An aspartate sits one helical turn from a phenylalanine and a tyrosine, putting a negative charge beside two aromatic rings. This patch belongs to our target, a Sulfurimonas protein annotated as a beta-lactamase. A script mutates a 63-residue minibinder against it, and each trial is compared with the parent sequence, the best design so far. All structures and effects on binding are computed predictions, not measurements.

Target sequence: MKKLLVFFLFINSLFAYENDDAHKYGIVYYVTKDYEKSKLAFEQSISNCPKCNTDSYFYLALHYTYNRGTEKNLQKAFELYLKGSELGSAAAQYGLAEQYRWGTGTAQDTQKAVYWFKKAIEQKTDDASVESMLNLGVVYYNGEGNVAVDKKLAYKYLIKCVDSDLSVPGAQETCQKNLDIICNESPWACK

Starting binder: MKELKKELEELKKAIKFYEKRLKELKEEIKKGYSFIDERAYRSLKKLFESLFKEYKEIEKKLK

Modelled complex:
């Protein structure tokens, strides 16, 4: 079947995206900076099947977080991250955790950020899981918000990040830098 | 045959366009790590590889 070529030929047409193809169009429009069409495509993906491409909630939330094809609306972004998170999107769980961590679109609650970072980490096969290992490690290293310093837990999540089978070079480099700091400063935590 | 040659020409245009965008995005990532940009790059790279594979299949059929 020639669905991939048809997908390309319809990049400039909202009527060409239906069912599982709308999510792919959303990504293409996003990376080509056609944010208005990207936003509409992710909305269509959710409308066609609310539970099929749960990462559509993550990408749609990015539009509201960074005013891409719409006005910035952190509360709307929070609602989208929450919905995608409940549906099992690791990317949405990561985004929701970051919102709780920084108090963007919701009241700051670092314990809830830890919860959602852990949910994202459980997905294992998504690059958001590796990014969540990094950020959760940093949360424990610093003792952010209502989360106490725990250098052993920081080490645990940072080493999981470095050792991940998924290639996420920026995150894994940052994880290694933080491990080097912790292990030089507190060698007992790396034992 | 005429349809395949037209299809191949359209694929050439798409491949060139996305190859340029991949280069631009890779350079943006070098300036500073962003999970969102790196995820976008990986998604676009998968699409490009799929389009390039389809192009090679059609090119074979025209020989």
């Amino acid at each position: 079947m020639k669905k991939l070529l048809v997908f390309f030929l319809f990049i400039n047409s909202l009527f060409a995206y239906e069912n599982d193809d709308a999510h792919k169009y959303g990504i293409v429009y996003y990376v080509t900076k056609d944010y208005e069409k990207s936003k509409l495509a992710f909305e269509q993906s959710i409308s066609n099947c609310p539970k099929c491409n749960t990462d559509s909630y993550f990408y749609l939330a990015l539009h509201y977080t960074y005013n891409r094809g719409t006005e910035k609306n952190l509360q709307k972004a929070f609602e989208l991250y929450l919905k995608g998170s409940e549906l099992g999107s690791a990317a949405a769980q990561y985004g929701l955790a970051e919102q709780y961590r920084w108090g963007t679109g919701t009241a700051q609650d670092t314990q809830k950020a830890v919860y959602w970072f852990k949910k994202a980490i459980e997905q294992k096969t998504d690059d958001a899981s590796v990014e969540s290992m990094l950020n959760l490690g940093v949360v424990y290293y610093n003792g952010e918000g209502n989360v106490a310093v725990d250098k052993k837990l920081a080490y645990k999540y940072l080493i999981k990040c470095v050792d991940s089978d998924l290639s996420v070079p920026g995150a894994q480099e940052t994880c290694q830098k933080n491990l080097d700091i912790i292990c030089n400063e507190s060698p007992w935590a790396c034992k | 045959m005429k349809e395949l040659k037209k299809e191949l020409e359209e694929l050439k245009k798409a491949i060139k366009f996305y190859e340029k965008r991949l280069k631009e995005l890779k350079e943006e990532i070098k300036k500073g790590y962003s999970f969102i940009d790196e995820r976008a790059y990986r998604s676009l790279k998968k699409l490009f590889e799929s389009l390039f594979k389809e192009y090679k299949e059609i090119e074979k059929k025209l020989k």

Problem: The starting binder has two helices joined by a loop, and the model cannot place it reliably on the target. What does F35V/A40V/L47I do in its second helix?

Solution: The trial is predicted to be harmful, and placement stays uncertain. All three new residues branch at the beta carbon, which helices tend to dislike, but no contacts can confirm that explanation.

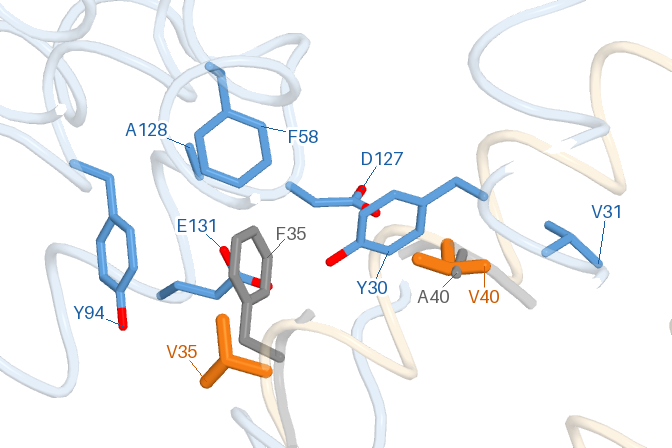
F35V and A40V near target Y30, V31, F58 and Y94, with old side chains gray, new ones orange and target residues blue. Here and below, any dashes link polar atoms that lie close in one sampled model; the text goes by what most predictions agree on, which may be fewer bonds.

Problem: R21E/R39S replaces an arginine in each helix, neither with a known partner. Does a less positive binder fare better?

Solution: The change is predicted to be harmful. The binder still has no dependable position, leaving the cause open.

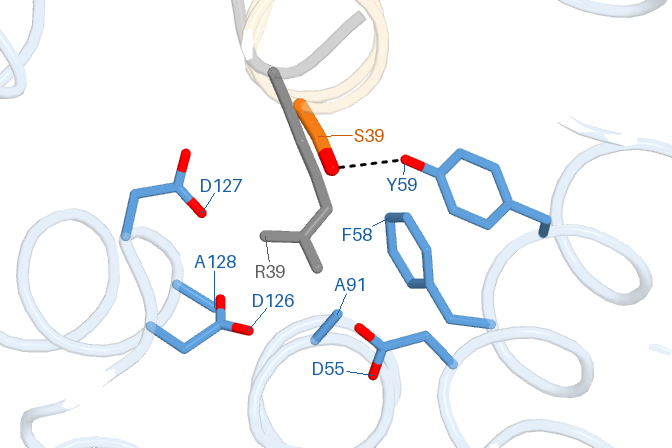
R39S with target D55, F58, Y59 and D127.

Problem: E7D/L11V/R42M shortens two residues in the first helix and removes a charge from the second. None has established contacts. What follows?

Solution: This too is predicted to be harmful, with docking unresolved. Aspartate and valine are poorer helix formers than the residues they replace, which may contribute.

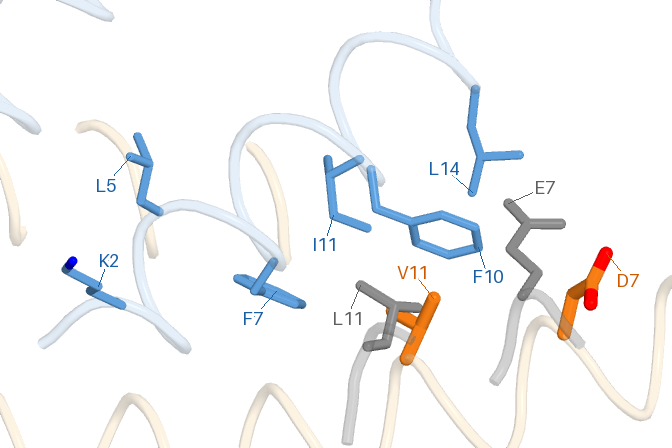
L11V and E7D beside target K2, F7, F10 and I11.

Problem: With the parent sequence still unplaced, F17L/E24K/R39K removes a ring, reverses a charge and exchanges one basic residue for another. How does it do?

Solution: The prediction is harmful. No reliable interface emerges, and we cannot divide the blame among the mutations.

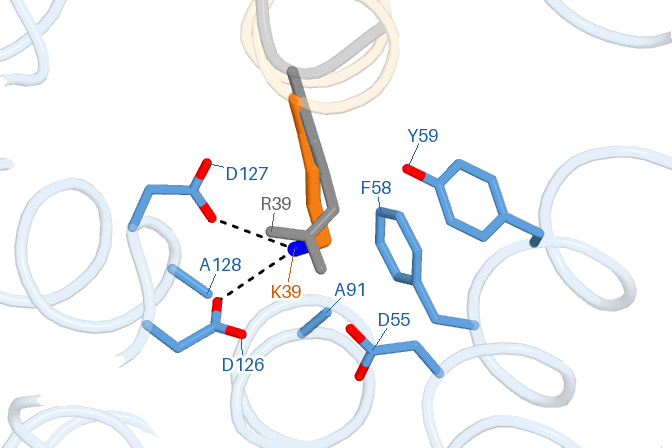
R39K with target D55, Y59, D126 and D127.

Problem: E38P/A40S/L44Y changes three second-helix residues whose partners are unknown. What is the effect?

Solution: The trio is predicted to be harmful, and the complex remains ill-defined. Proline lacks the backbone hydrogen used in helical hydrogen bonding, so it is a plausible but unproven cause.

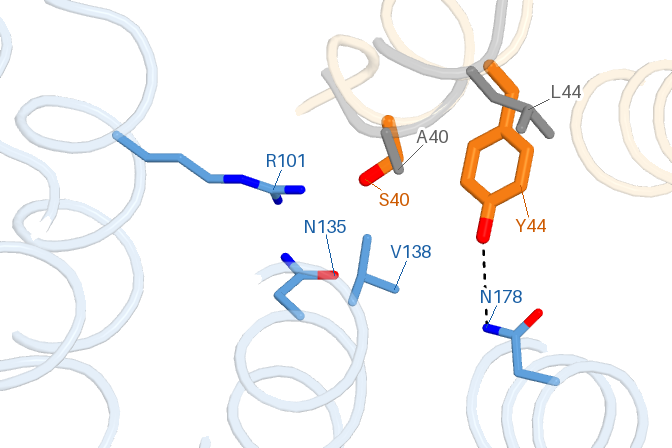
L44Y and A40S near target R101, N135, V138 and N178, with the old binder overlaid on the new pose.

Problem: Binder A40 has only a methyl group and no assigned contact. What does A40L do alone?

Solution: It is predicted to be helpful, and becomes the parent sequence. The binder now docks convincingly, with L40 against target Y30 and V31. Leucine probably reaches a hydrophobic patch that alanine cannot fill. The shorter valine and serine brought no such docking, though both came with other mutations.

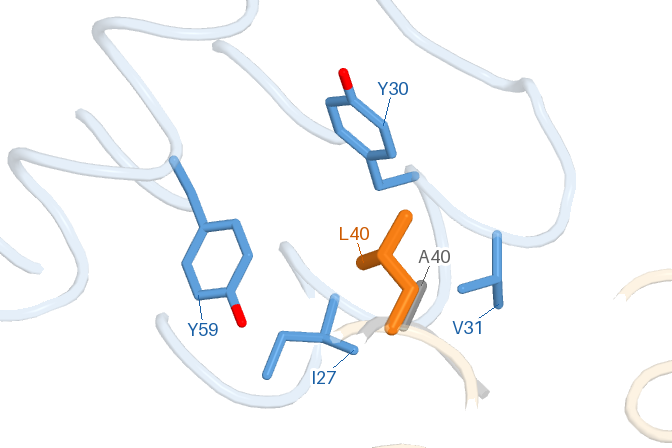
A40L among target I27, Y30, V31 and Y59.

Problem: Binder R21 lies against target V31 and hydrogen-bonds to its backbone, while binder E38 bonds to the backbone of target G170. What happens with R21H/E38L?

Solution: The pair is predicted to be helpful and is carried forward. Both hydrogen bonds disappear, but H21 rests on target V31 and T32, and L38 meets target V168.

The binder also moves. Its F17 reaches target V28, and its R39 trades a hydrogen bond to target Y59 for close contact with Y59 and A91. Binder R39 and R42 both stop packing against target D127. Better nonpolar contact may outweigh the losses, but neither mutation can claim the gain alone.

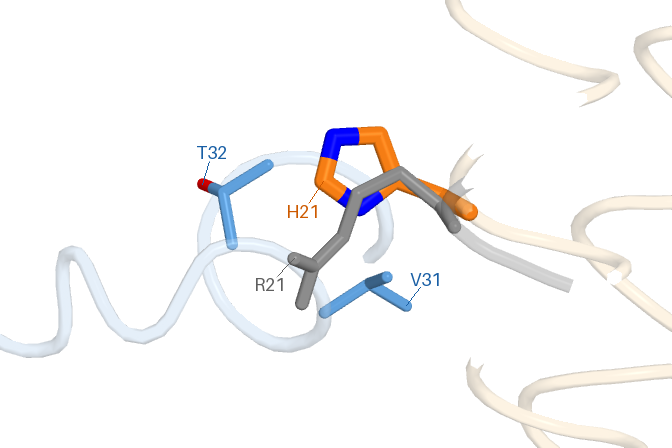
R21H beside target V31 and T32.

Problem: In the binder's loop, Y33 hydrogen-bonds to target E131 and touches G170. Binder L44 only grazes target V28 and V31. How does Y33F/L44I fare?

Solution: It is predicted to be very harmful, and reliable docking is lost. Phenylalanine lacks the hydroxyl that can bond to target E131, a likely cost, although isoleucine may also disturb the helix.

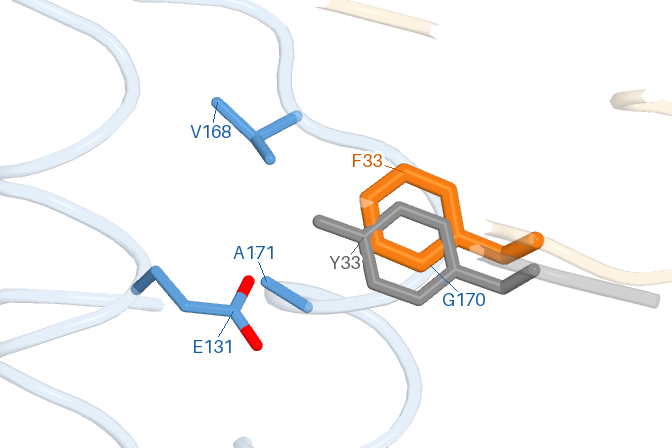
Y33F with target E131, V168, G170 and A171.

Problem: Binder F17 covers target V28 and T32, and binder Y18 also touches V28. What comes of F17A/Y18K/Y33F, which changes both along with the loop tyrosine?

Solution: Again the prediction is very harmful, with no trustworthy placement. Sharing Y33F with the previous trial adds suspicion about the hydroxyl, but stripping two rings from a hydrophobic contact could also explain it.

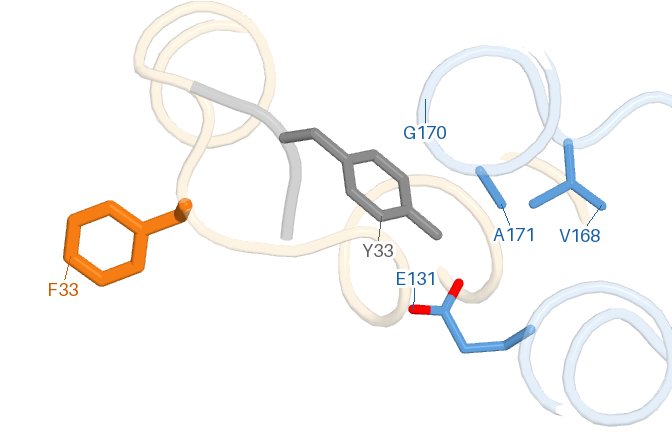
Y33F near target E131 and G170, with the variant overlaid on the earlier design's pose.

Problem: Binder F35 nestles against target Y94, D127, A128 and E131. Binder R39 forms salt bridges with target D55, D126 and D127 while lying along F58, Y59 and A91. What does Y33T/F35Y/R39F do to these contacts and to the loop's bond with target E131?

Solution: The combination is predicted to be harmful, though the binder still docks, in an altered position. T33 loses touch with the target, Y35 contacts target F58, Y94 and E131, and F39 spreads over the target's F58, A91, Y94, D127 and A128. Ring packing apparently fails to repay the lost polar interactions. Docking can evidently survive without binder Y33, at least in this combination.

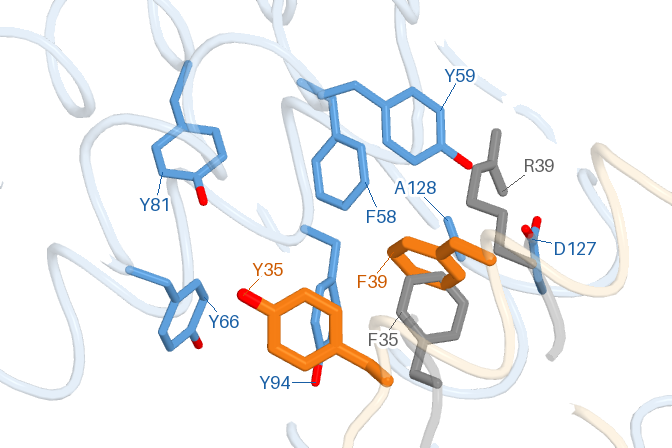
R39F and F35Y among target F58, Y59, Y94 and D127.

Problem: Binder E10 touches target F7, binder E54 pairs with target K3, and binder R39 engages the aspartates. What is the result of E10D/R39Q/E54A?

Solution: This trial is predicted to be very harmful, and the binder's position becomes uncertain. Glutamine and alanine cannot form salt bridges, so charge pairing is removed in two places. Since the uncharged F39 still docked, losing that position's charge may not be the whole explanation.

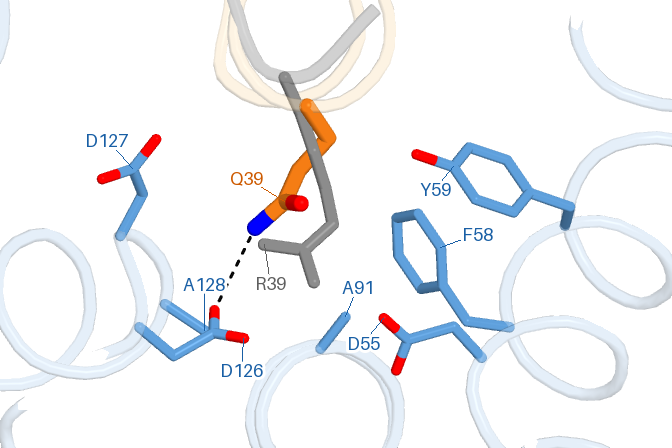
R39Q with target D55, D126 and D127.

Problem: Binder E7 pairs with target K3, binder L25 touches target V31, and binder I36 rests against target L62 and Y66. How does E7P/L25E/I36L turn out?

Solution: The model loses the docked arrangement, and the trial is predicted to be very harmful. A proline within a helix and a charge against valine are both plausible causes. The subtler I36L cannot be judged separately.

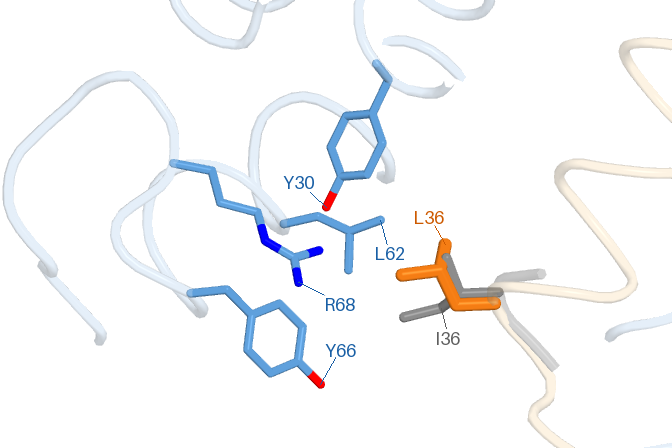
I36L beside target Y30, L62 and Y66.

Problem: Binder R39 sits among the aspartates, S43 touches target I27, and F52 makes no consistent target contact. What does R39K/S43D/F52Y do?

Solution: It is predicted to be helpful, giving a new parent sequence. K39 keeps the salt bridge to target D55 and the contacts with F58, Y59 and A91. D43 still touches target I27 and adds a hydrogen bond to Y59, while Y52 stays off the interface. Elsewhere, binder L38 gains target D127, binder Y18 loses target V28, and binder H21 loses target T32.

D43 lies near the like-charged target D55, and K39 may offset that repulsion. R39K also appeared in an earlier losing trial, with different companions and before docking was established, so lysine alone is not shown to help.

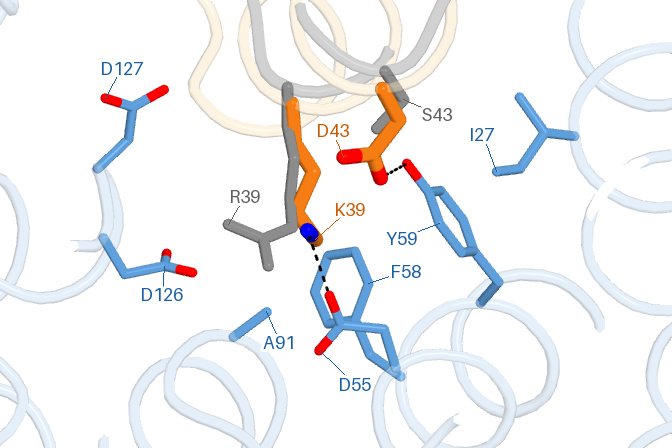
R39K and S43D with target I27, D55, F58 and Y59.

Problem: Binder F35 now touches target F58 as well as Y94, D127, A128 and E131, while binder K39 pairs with target D55. What about F35L/K39H?

Solution: The pair is predicted to be very harmful, and the binder is displaced. L35 no longer reaches target F58, and H39 hydrogen-bonds to target D55 and D127 without a salt bridge. The smaller hydrophobe and the mostly neutral histidine probably suit this aromatic, acidic patch less well.

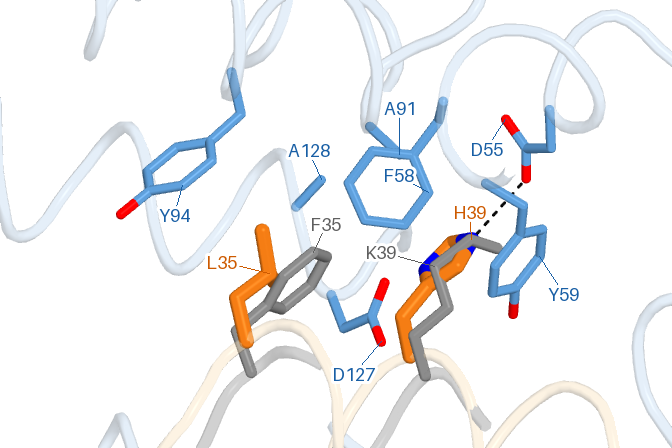
K39H and F35L among target D55, F58, Y94 and D127.

Problem: Binder G32 and S34 in the loop, and S50 in the second helix, have no lasting contact with the target. Does G32N/S34T/S50D matter?

Solution: It is predicted to be helpful and is kept. None of the new residues engages the target. Binder H21 regains target T32, and binder Y33 packs less against target E131 while keeping its hydrogen bond. These small changes do not explain the gain.

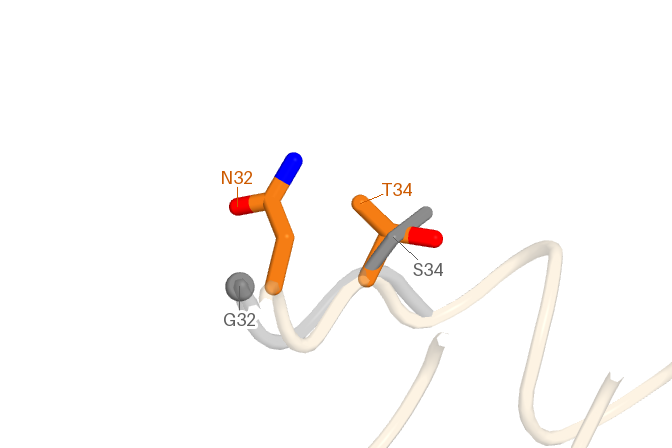
G32N and S34T, with no target residue close enough to be drawn.

This last design is the best overall, predicted to be far better than the start, with a confidently modelled interface. It carries R21H/G32N/S34T/E38L/R39K/A40L/S43D/S50D/F52Y.

Final binder: MKELKKELEELKKAIKFYEKHLKELKEEIKKNYTFIDLKLYRDLKKLFEDLYKEYKEIEKKLK

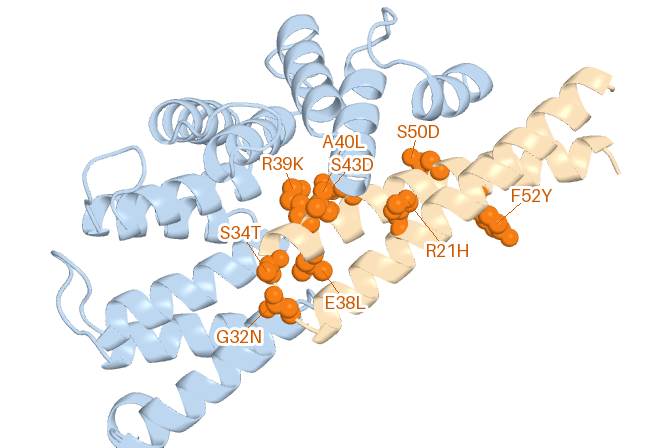
The final complex, with the target pale blue, the binder pale orange and side chains that differ from the start as orange spheres.

The predictions favor a binder that covers the target's hydrophobic strip at I27, V28, Y30 and V31. Leucine at binder position 40 has the clearest support, as the only mutation tested alone. Binder F17, Y18, H21, L25, L44 and L47 extend that coverage, and I36 meets target L62 and Y66.

Beside the strip, the predictions favor phenylalanine at binder position 35, against target F58 and Y94, and a long, positive side chain at 39, pairing with target D55. Binder R42 pairs with target D127, D43 accepts a hydrogen bond from target Y59, and Y33 donates one to target E131.

They disfavor neutralizing binder position 39, removing the Y33 hydroxyl, shrinking the interface rings, putting charge against target V31 and placing proline within a helix. Each of these cautions rests on combined mutations, so none is established by itself.